# Reading a nanobody interface, residue by residue

The target was a DUF2147 domain-containing protein from Roseobacteraceae.

Target sequence: MIKTTAIIATALTLGLGATPAMAGDAAWTYSDGMKLKIKCRSGGCKVTAKKPGGSWVVVEEGKGGNENFQVLEAKYKKVKPAF

Starting nanobody binder, numbered sequentially along the chain: QVQLQESGGGLVQPGGSLRLSCAASGRISSNAYTSWFRQAPGKEREFVAVAIWSLGGTFYADSVQGRFTVSRDDAKNTVYLQMNSLKPEDTAVYYCAILKFTRRSSGPDYWGQGTQVTVSS

Co-folded model of the target and the binder:
């Protein structure tokens, strides 16, 4: 079942063409070129990041659900991962 | 097992202030995500604020940024939400939650029962 709260979370990815029913997805690029992705489903959330010219690295993961997605999104909007 | 109990809700006029408390029955890890959510009638539960104490970071929903502040008292094992410049749209049941993340797996999340905040003239 697709959670209704995931629809709200995917609103932040509307510029990427993702539908709300794709669950909690977010992605952006920091000013230094580091890319970040958050993918949350009912079974789990995963945050990955890529330094400019580098490879994708899992920087955080945990329990799924919309509340966890919203917390991760709020964090990484303000804090660039260190790795 | 951690149990959470919110308190400090009530009725307040627009522009007023309230401080919510979230008392925990067990130790709150500095790596835990201490969060506040709220749910207004007929709406889905929405994020308000989170603190990650090991990072010294607090993060807020845009709608409350600059008005709400999360803090804690380690000796009392209690987390606070200071709410200033309250507006009618802040009316909701407020929940505290402890969310845990790891690099490999998650621990259990804990939720309180909620406390009602009503902002009305």
């Amino acid at each position: 079942m697709i959670k209704t709260t995931a629809i709200i979370a995917t609103a932040l990815t509307l510029g990427l063409g993702a539908t709300p029913a794709m669950a909690g997805d977010a992605a952006w690029t920091y000013s230094d070129g580091m890319k970040l992705k958050i993918k949350c489903r009912s079974g789990g959330c995963k945050v990955t990041a890529k330094k400019p010219g580098g490879s994708w690295v899992v920087v955080e993961e945990g329990k799924g659900g919309n509340e966890n997605f919203q917390v991760l999104e709020a964090k990484y909007k303000k804090v660039k991962p260190a790795f | 097992q951690v149990q959470l109990q919110e308190s400090g809700g009530g009725l307040v006029q627009p522009g007023g202030s309230l401080r919510l408390s979230c008392a925990a029955s067990g130790r709150i890890s500095s790596n835990a995500y201490t969060s506040w959510f709220r749910q207004a009638p007929g709406k889905e539960r929405e994020f308000v604020a989170v603190a990650i104490w090991s990072l010294g970071g607090t993060f807020y929903a845009d709608s409350v940024q600059g008005r709400f502040t999360v803090s804690r008292d380690d000796a009392k094992n209690t987390v606070y939400l200071q709410m200033n410049s309250l507006k009618p749209e802040d009316t909701a049941v407020y929940y505290c939650a402890i969310l845990k993340f790891t690099r490999r797996s998650s621990g259990p999340d804990y939720w309180g029962q909620g406390t009602q905040v009503t902002v009305s003239s």

All structures and outcomes here were predicted by computer, and none was tested experimentally.

## CDR3 and the target's K63 loop

The first candidate changed R to T at position 103, in the binder's third hypervariable loop (CDR3), and predicted affinity decreased. The arginine had only grazed V58, V59 and E61 on a target strand, and the threonine variant could not be placed reliably. Such light contacts did not explain the loss. The starting design remained the incumbent, the best design so far and the basis for the next candidate.

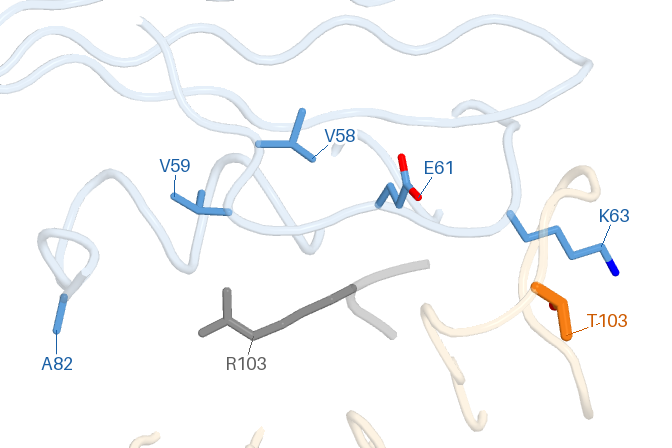
R (gray) to T (orange) at position 103, with the variant laid onto the earlier pose and target V58, V59, E61, K63 and A82 in blue. In every panel, a dashed line is a polar contact in that particular model; a bond that most other predictions lack is treated as absent in the text.

With D to N at position 109, predicted affinity increased. The aspartate had formed a salt bridge with target K63, whereas asparagine, similar in size but neutral, hydrogen-bonded to target N68. Elsewhere, binder K100 gained a backbone-to-backbone hydrogen bond with target K63, and binder R103 a salt bridge with target E61. Giving up one charge pair apparently let CDR3 settle more favorably. This candidate became the incumbent.

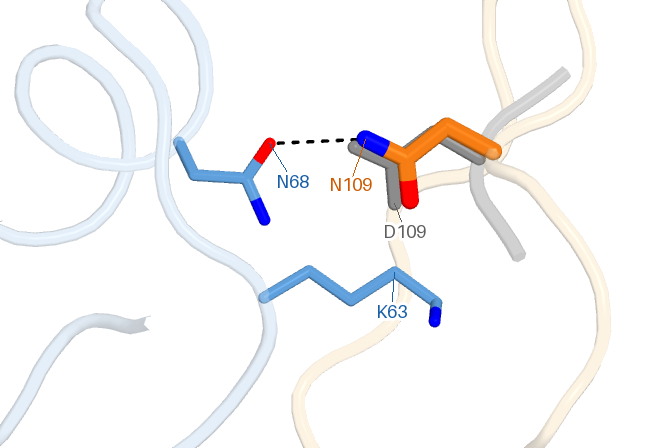
D to N at position 109, beside target K63 and N68.

Next came S to A at position 105 together with G to F at position 107, which decreased predicted affinity. The serine's faint contact with target K63 disappeared, and phenylalanine merely brushed that lysine where the glycine backbone had hydrogen-bonded to it. Binder K100 also lost its backbone bond to the same residue. Glycine's flexibility may have mattered, but neither replacement was tried alone.

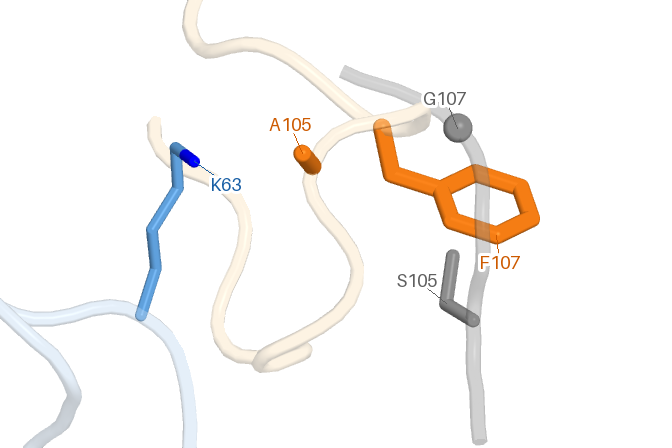
S to A at position 105 and G to F at position 107, near target K63.

Changing N to Y at position 109 decreased predicted affinity sharply. The asparagine had hydrogen-bonded to target N68, and with tyrosine no dependable arrangement of the complex emerged. Tyrosine can form hydrogen bonds too, but its hydroxyl sits at the far end of a bulky ring, probably a poor match for a site that suited a short amide.

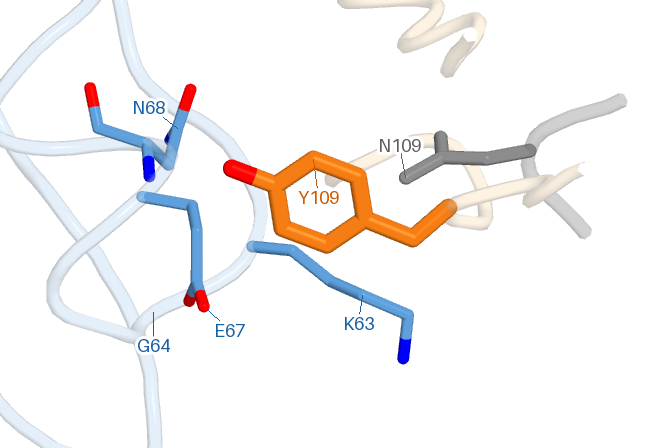
N to Y at position 109, with target K63, G64, E67 and N68.

## Along the target's helix

A large decrease in predicted affinity followed Y to L at position 33, in CDR1, combined with L to D at position 99, in CDR3. The tyrosine had hydrogen-bonded to target E60 and K75 and lain against V71 and K75, while binder L99 had rested on target N68 and V71. The candidate's placement was uncertain. Losing the tyrosine's bonds or bringing a charge beside a nonpolar valine could each have been costly.

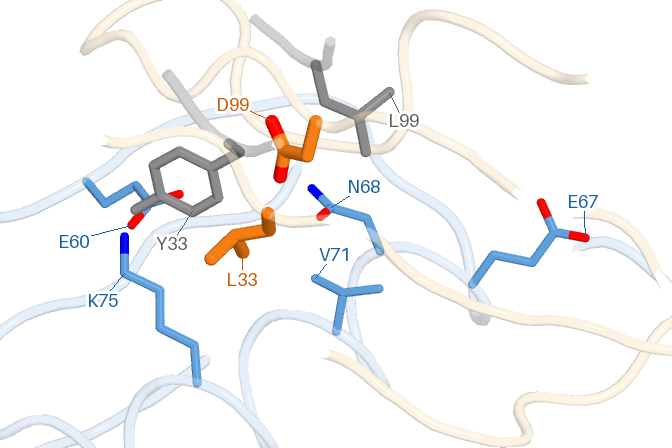
Y to L at position 33 and L to D at position 99, with target E60, E67, N68, V71 and K75.

Pairing L to I at position 99 with P to R at position 108 decreased predicted affinity. Isoleucine only skimmed target N68 and V71, and arginine did not keep the proline's light touch on target K63. The backbone bond between binder K100 and target K63 was lost as well. Isoleucine branches closer to the backbone than leucine, and proline restrains a loop, so either replacement might have disturbed the fit.

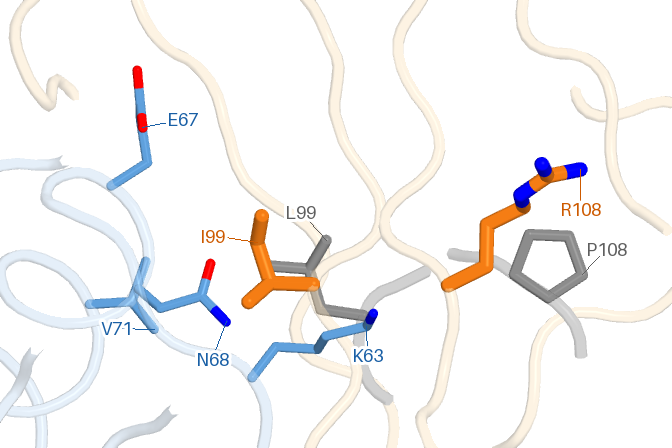
L to I at position 99 and P to R at position 108, with target K63, E67, N68 and V71.

Predicted affinity decreased steeply with Y to R at position 33. No trustworthy pose showed what became of the tyrosine's contacts with target E60, V71 and K75. Arginine might seem a natural partner for E60, but it would also bring positive charge near K75 and remove the ring that covered V71, which plausibly outweighed any attraction.

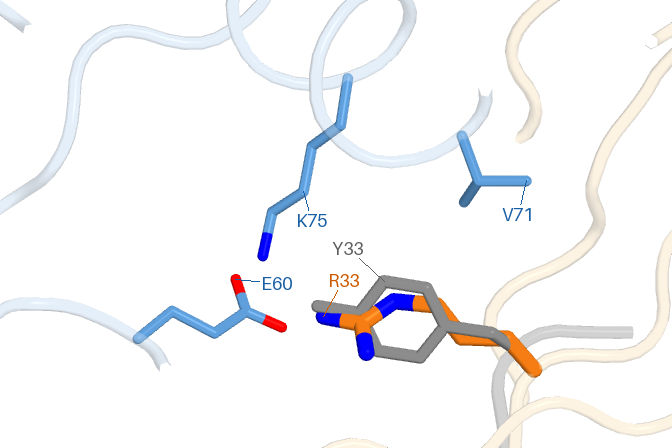
Y to R at position 33, with the variant laid onto the earlier pose beside target E60, V71 and K75.

Another candidate combined V to Y at position 50, in CDR2, with K to N at position 100, in CDR3, and predicted affinity decreased greatly. The valine had sat against target V71. The lysine had leaned on target K63 and used its backbone to bond with K63 and N68. Tyrosine may have crowded the helix, although the paired replacements and an unresolved pose left the cause open.

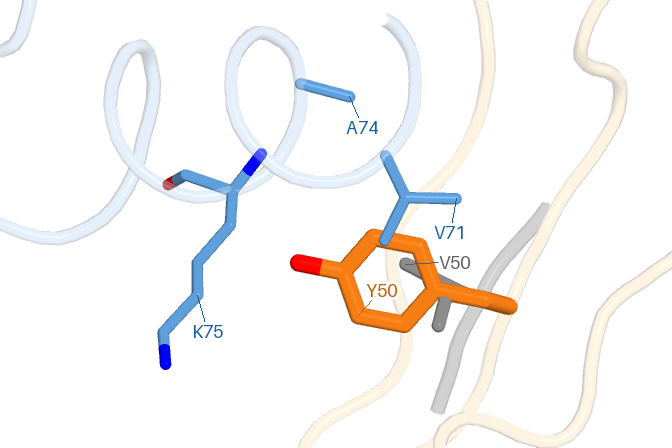
V to Y at position 50, facing target V71, A74 and K75.

The single replacement of F to E at position 59, in CDR2, brought a large decrease in predicted affinity. The phenylalanine had spread across target A74, K75, K78 and V79, while the glutamate variant could not be positioned with confidence. Two nearby lysines might invite an acidic partner, but lysine also has a long hydrocarbon stem, and this patch seemed to need nonpolar cover more than an opposite charge.

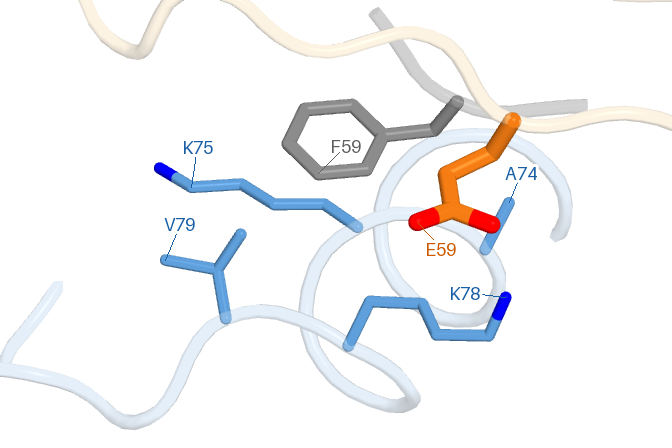
F to E at position 59, with target A74, K75, K78 and V79.

## Where the target's strand meets its helix

After F to H at position 101, in CDR3, predicted affinity decreased. Phenylalanine had nestled against target N68, V71 and L72 on the helix, whereas histidine made only glancing contacts with target E60 through K63. Binder Y33 also stopped resting on target K75, and binder K100 and N109 lost their respective bonds to target K63 and N68. The smaller, more polar ring probably anchored the loop less well.

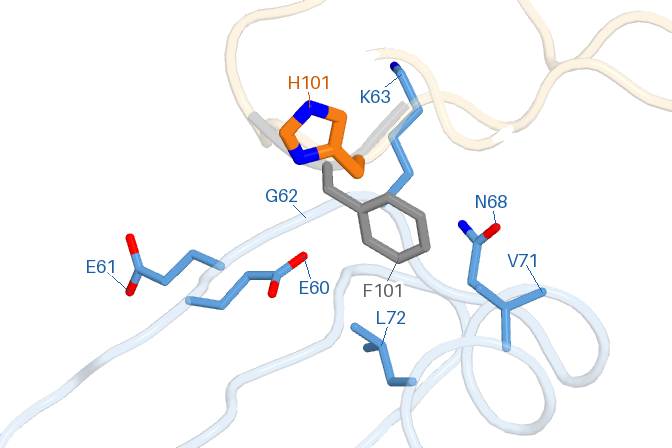
F to H at position 101, among target E60, E61, G62, K63, N68, V71 and L72.

Changing R to N at position 103 decreased predicted affinity. In this incumbent, the arginine lay against target E61 and formed a salt bridge with it. Asparagine kept the contact but offered a neutral hydrogen bond, suggesting that arginine's charge or reach was useful beside this acidic strand.

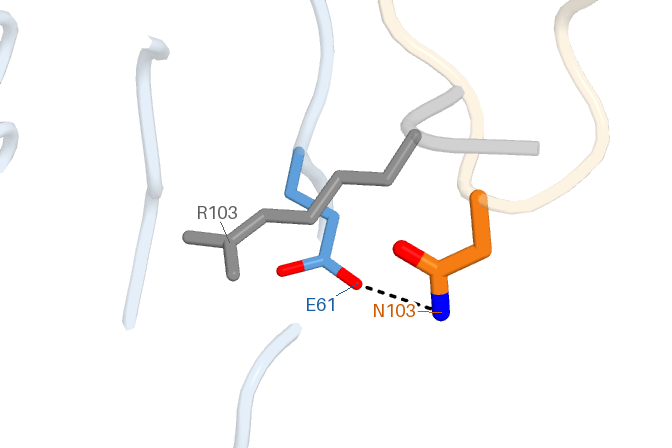
R to N at position 103, with the old binder laid onto the new pose beside target E61.

When F to E at position 59 was joined by F to N at position 101, predicted affinity decreased heavily. Between them, the two rings had covered the target from N68 to V79, and without them no reliable pose was found. The glutamate had already caused a large decrease alone, so this candidate revealed little about the asparagine.

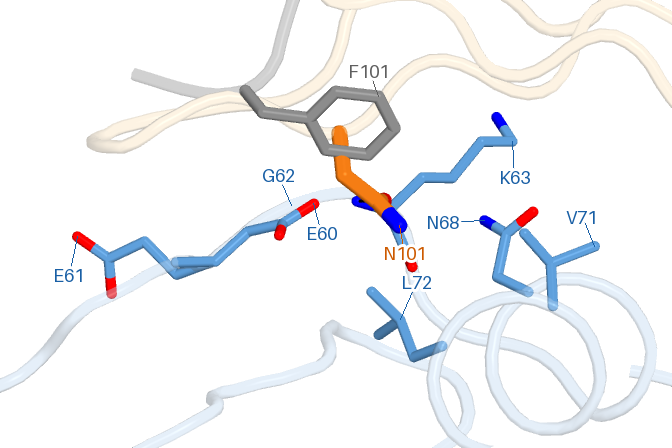
F to N at position 101, with target E60, E61, G62, K63, N68, V71 and L72.

Combining Y to L at position 33 with K to G at position 100 strongly decreased predicted affinity. The tyrosine had linked target E60 on the strand to K75 on the helix, and the lysine had engaged target K63 and N68. The new contacts could not be read with confidence. Leucine lacks a hydrogen-bonding side chain and glycine may have loosened CDR3, but their effects could not be separated.

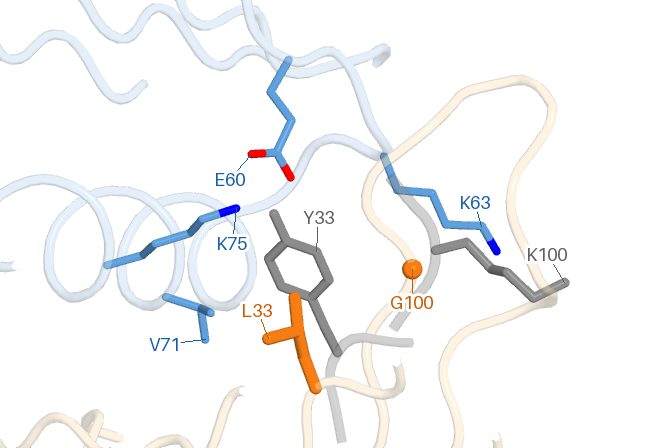
Y to L at position 33 and K to G at position 100, with target E60, K63, V71 and K75.

With Y to F at position 33, predicted affinity decreased. This replacement removed only the hydroxyl. The ring still met target V71, but the hydrogen bonds to target E60 and K75 vanished, along with the packing against K75. Because the decrease was milder than with arginine, both ring and hydroxyl appeared to contribute.

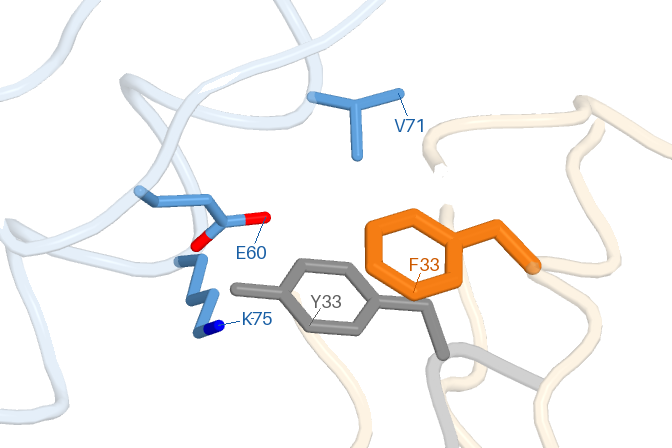
Y to F at position 33, beside target E60, V71 and K75.

## CDR3 across target E61 to N68

Predicted affinity was essentially unchanged by K to I at position 100. Isoleucine gave up the lysine's contacts with target K63 and N68 and just grazed target E61 and G62. Binder F101 traded contact with target V71 for E61, binder S106 settled against target G62 and K63, and binder R103 lost its salt bridge. Gains and losses seemed to balance, implying that the backbone bond to target K63 was dispensable. The incumbent kept its lysine.

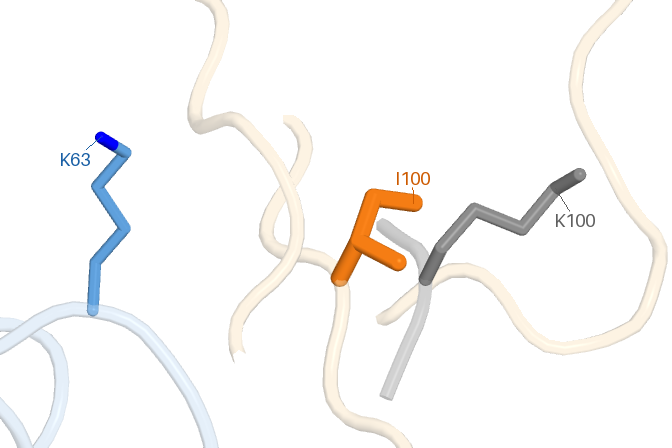
K to I at position 100, near target K63.

The replacement of N to S at position 109 decreased predicted affinity. Serine touched target K63 lightly and made no hydrogen bond to target N68. Binder L99 also lost its packing against target N68 and V71, and binder K100 its backbone bond to target K63. Serine was perhaps too short for the role, much as tyrosine had seemed too large.

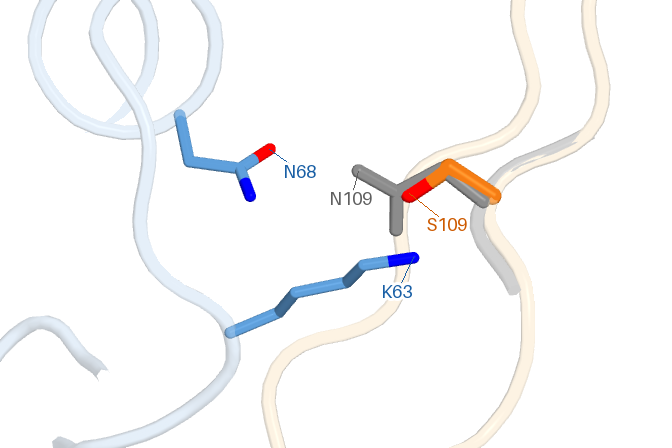
N to S at position 109, with target K63 and N68.

A candidate carrying R to Q at position 103 and G to L at position 107 showed decreased predicted affinity. Glutamine lay against target G62 in place of the arginine's salt bridge with target E61, while leucine preserved the backbone hydrogen bond to target K63. The contacts pointed toward position 103, as did the earlier replacements there, but a cost from leucine could not be excluded.

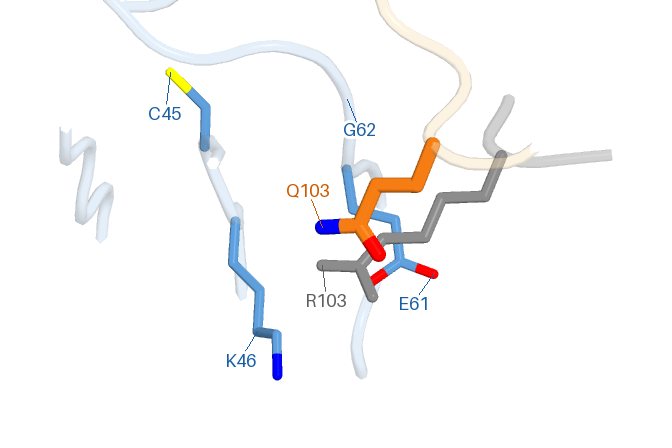
R to Q at position 103, with target C45, K46, E61 and G62.

With L to F at position 99 and T to S at position 102, predicted affinity increased greatly. Phenylalanine kept the leucine's contacts with target N68 and V71 and reached E67 too. Serine formed a backbone-to-backbone hydrogen bond with target E61, where threonine had only brushed E61 and G62. Binder Y33 added packing against target E60 and L72, and binder L55 against target K75, although the binder's K100 backbone bond to target K63 and its R103 salt bridge were lost. A larger ring on the helix and a smaller residue by the strand may have improved the fit, but neither was tested alone. Both passed into the new incumbent.

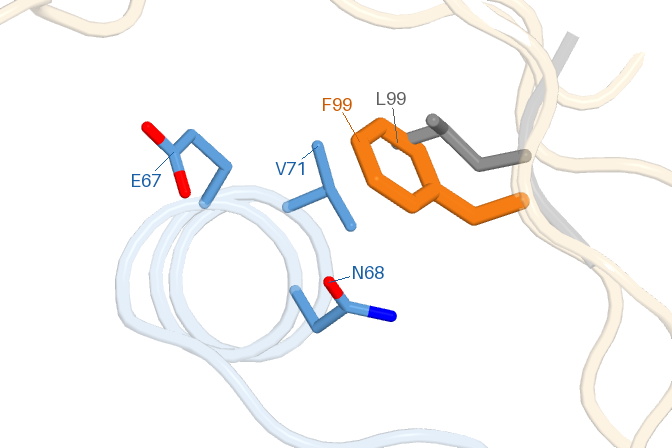
L to F at position 99, against target E67, N68 and V71.

## The whole interface

The best design overall carried L to F at position 99, T to S at position 102 and D to N at position 109. Its predicted affinity was far above that of the start, and its interface was modelled with moderate confidence.

Final sequence: QVQLQESGGGLVQPGGSLRLSCAASGRISSNAYTSWFRQAPGKEREFVAVAIWSLGGTFYADSVQGRFTVSRDDAKNTVYLQMNSLKPEDTAVYYCAIFKFSRRSSGPNYWGQGTQVTVSS

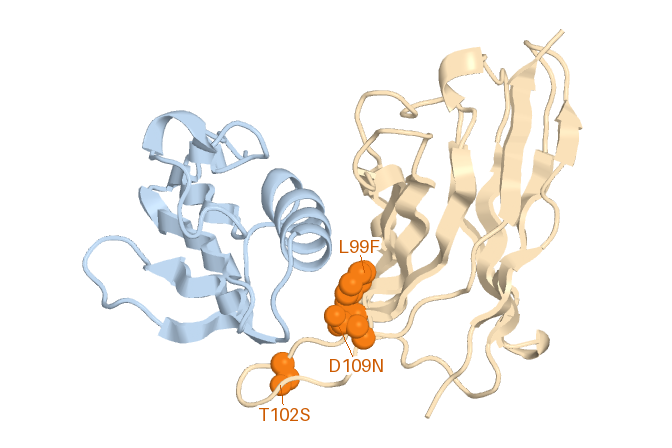
The final complex, with the target pale blue, the binder pale orange and side chains that differ from the start as orange spheres.

The predictions favored a largely aromatic surface covering the target helix. Binder F99 and F101 met the region around target N68 and V71, and binder F59 covered target A74, K75, K78 and V79. The binder's V50, I52 and L55 and its framework residues F37, F47 and W111 completed that surface, though none was varied alone. At binder position 33, tyrosine did best, supplying a ring for target V71 and a hydroxyl for target E60 and K75.

Around this core, the predictions favored a short neutral amide at binder position 109 to bond with target N68, and a small residue at 102 whose backbone paired with target E61. Arginine was preferred at binder position 103, even though its salt bridge did not persist, while position 100 tolerated isoleucine. The choices to avoid were charged or polar replacements for the helix-facing rings, loss of the hydroxyl at position 33, and aspartate, serine or tyrosine at 109. On the weaker evidence of paired replacements, the predictions also discouraged added bulk at binder positions 50 and 107 and an acid at 99.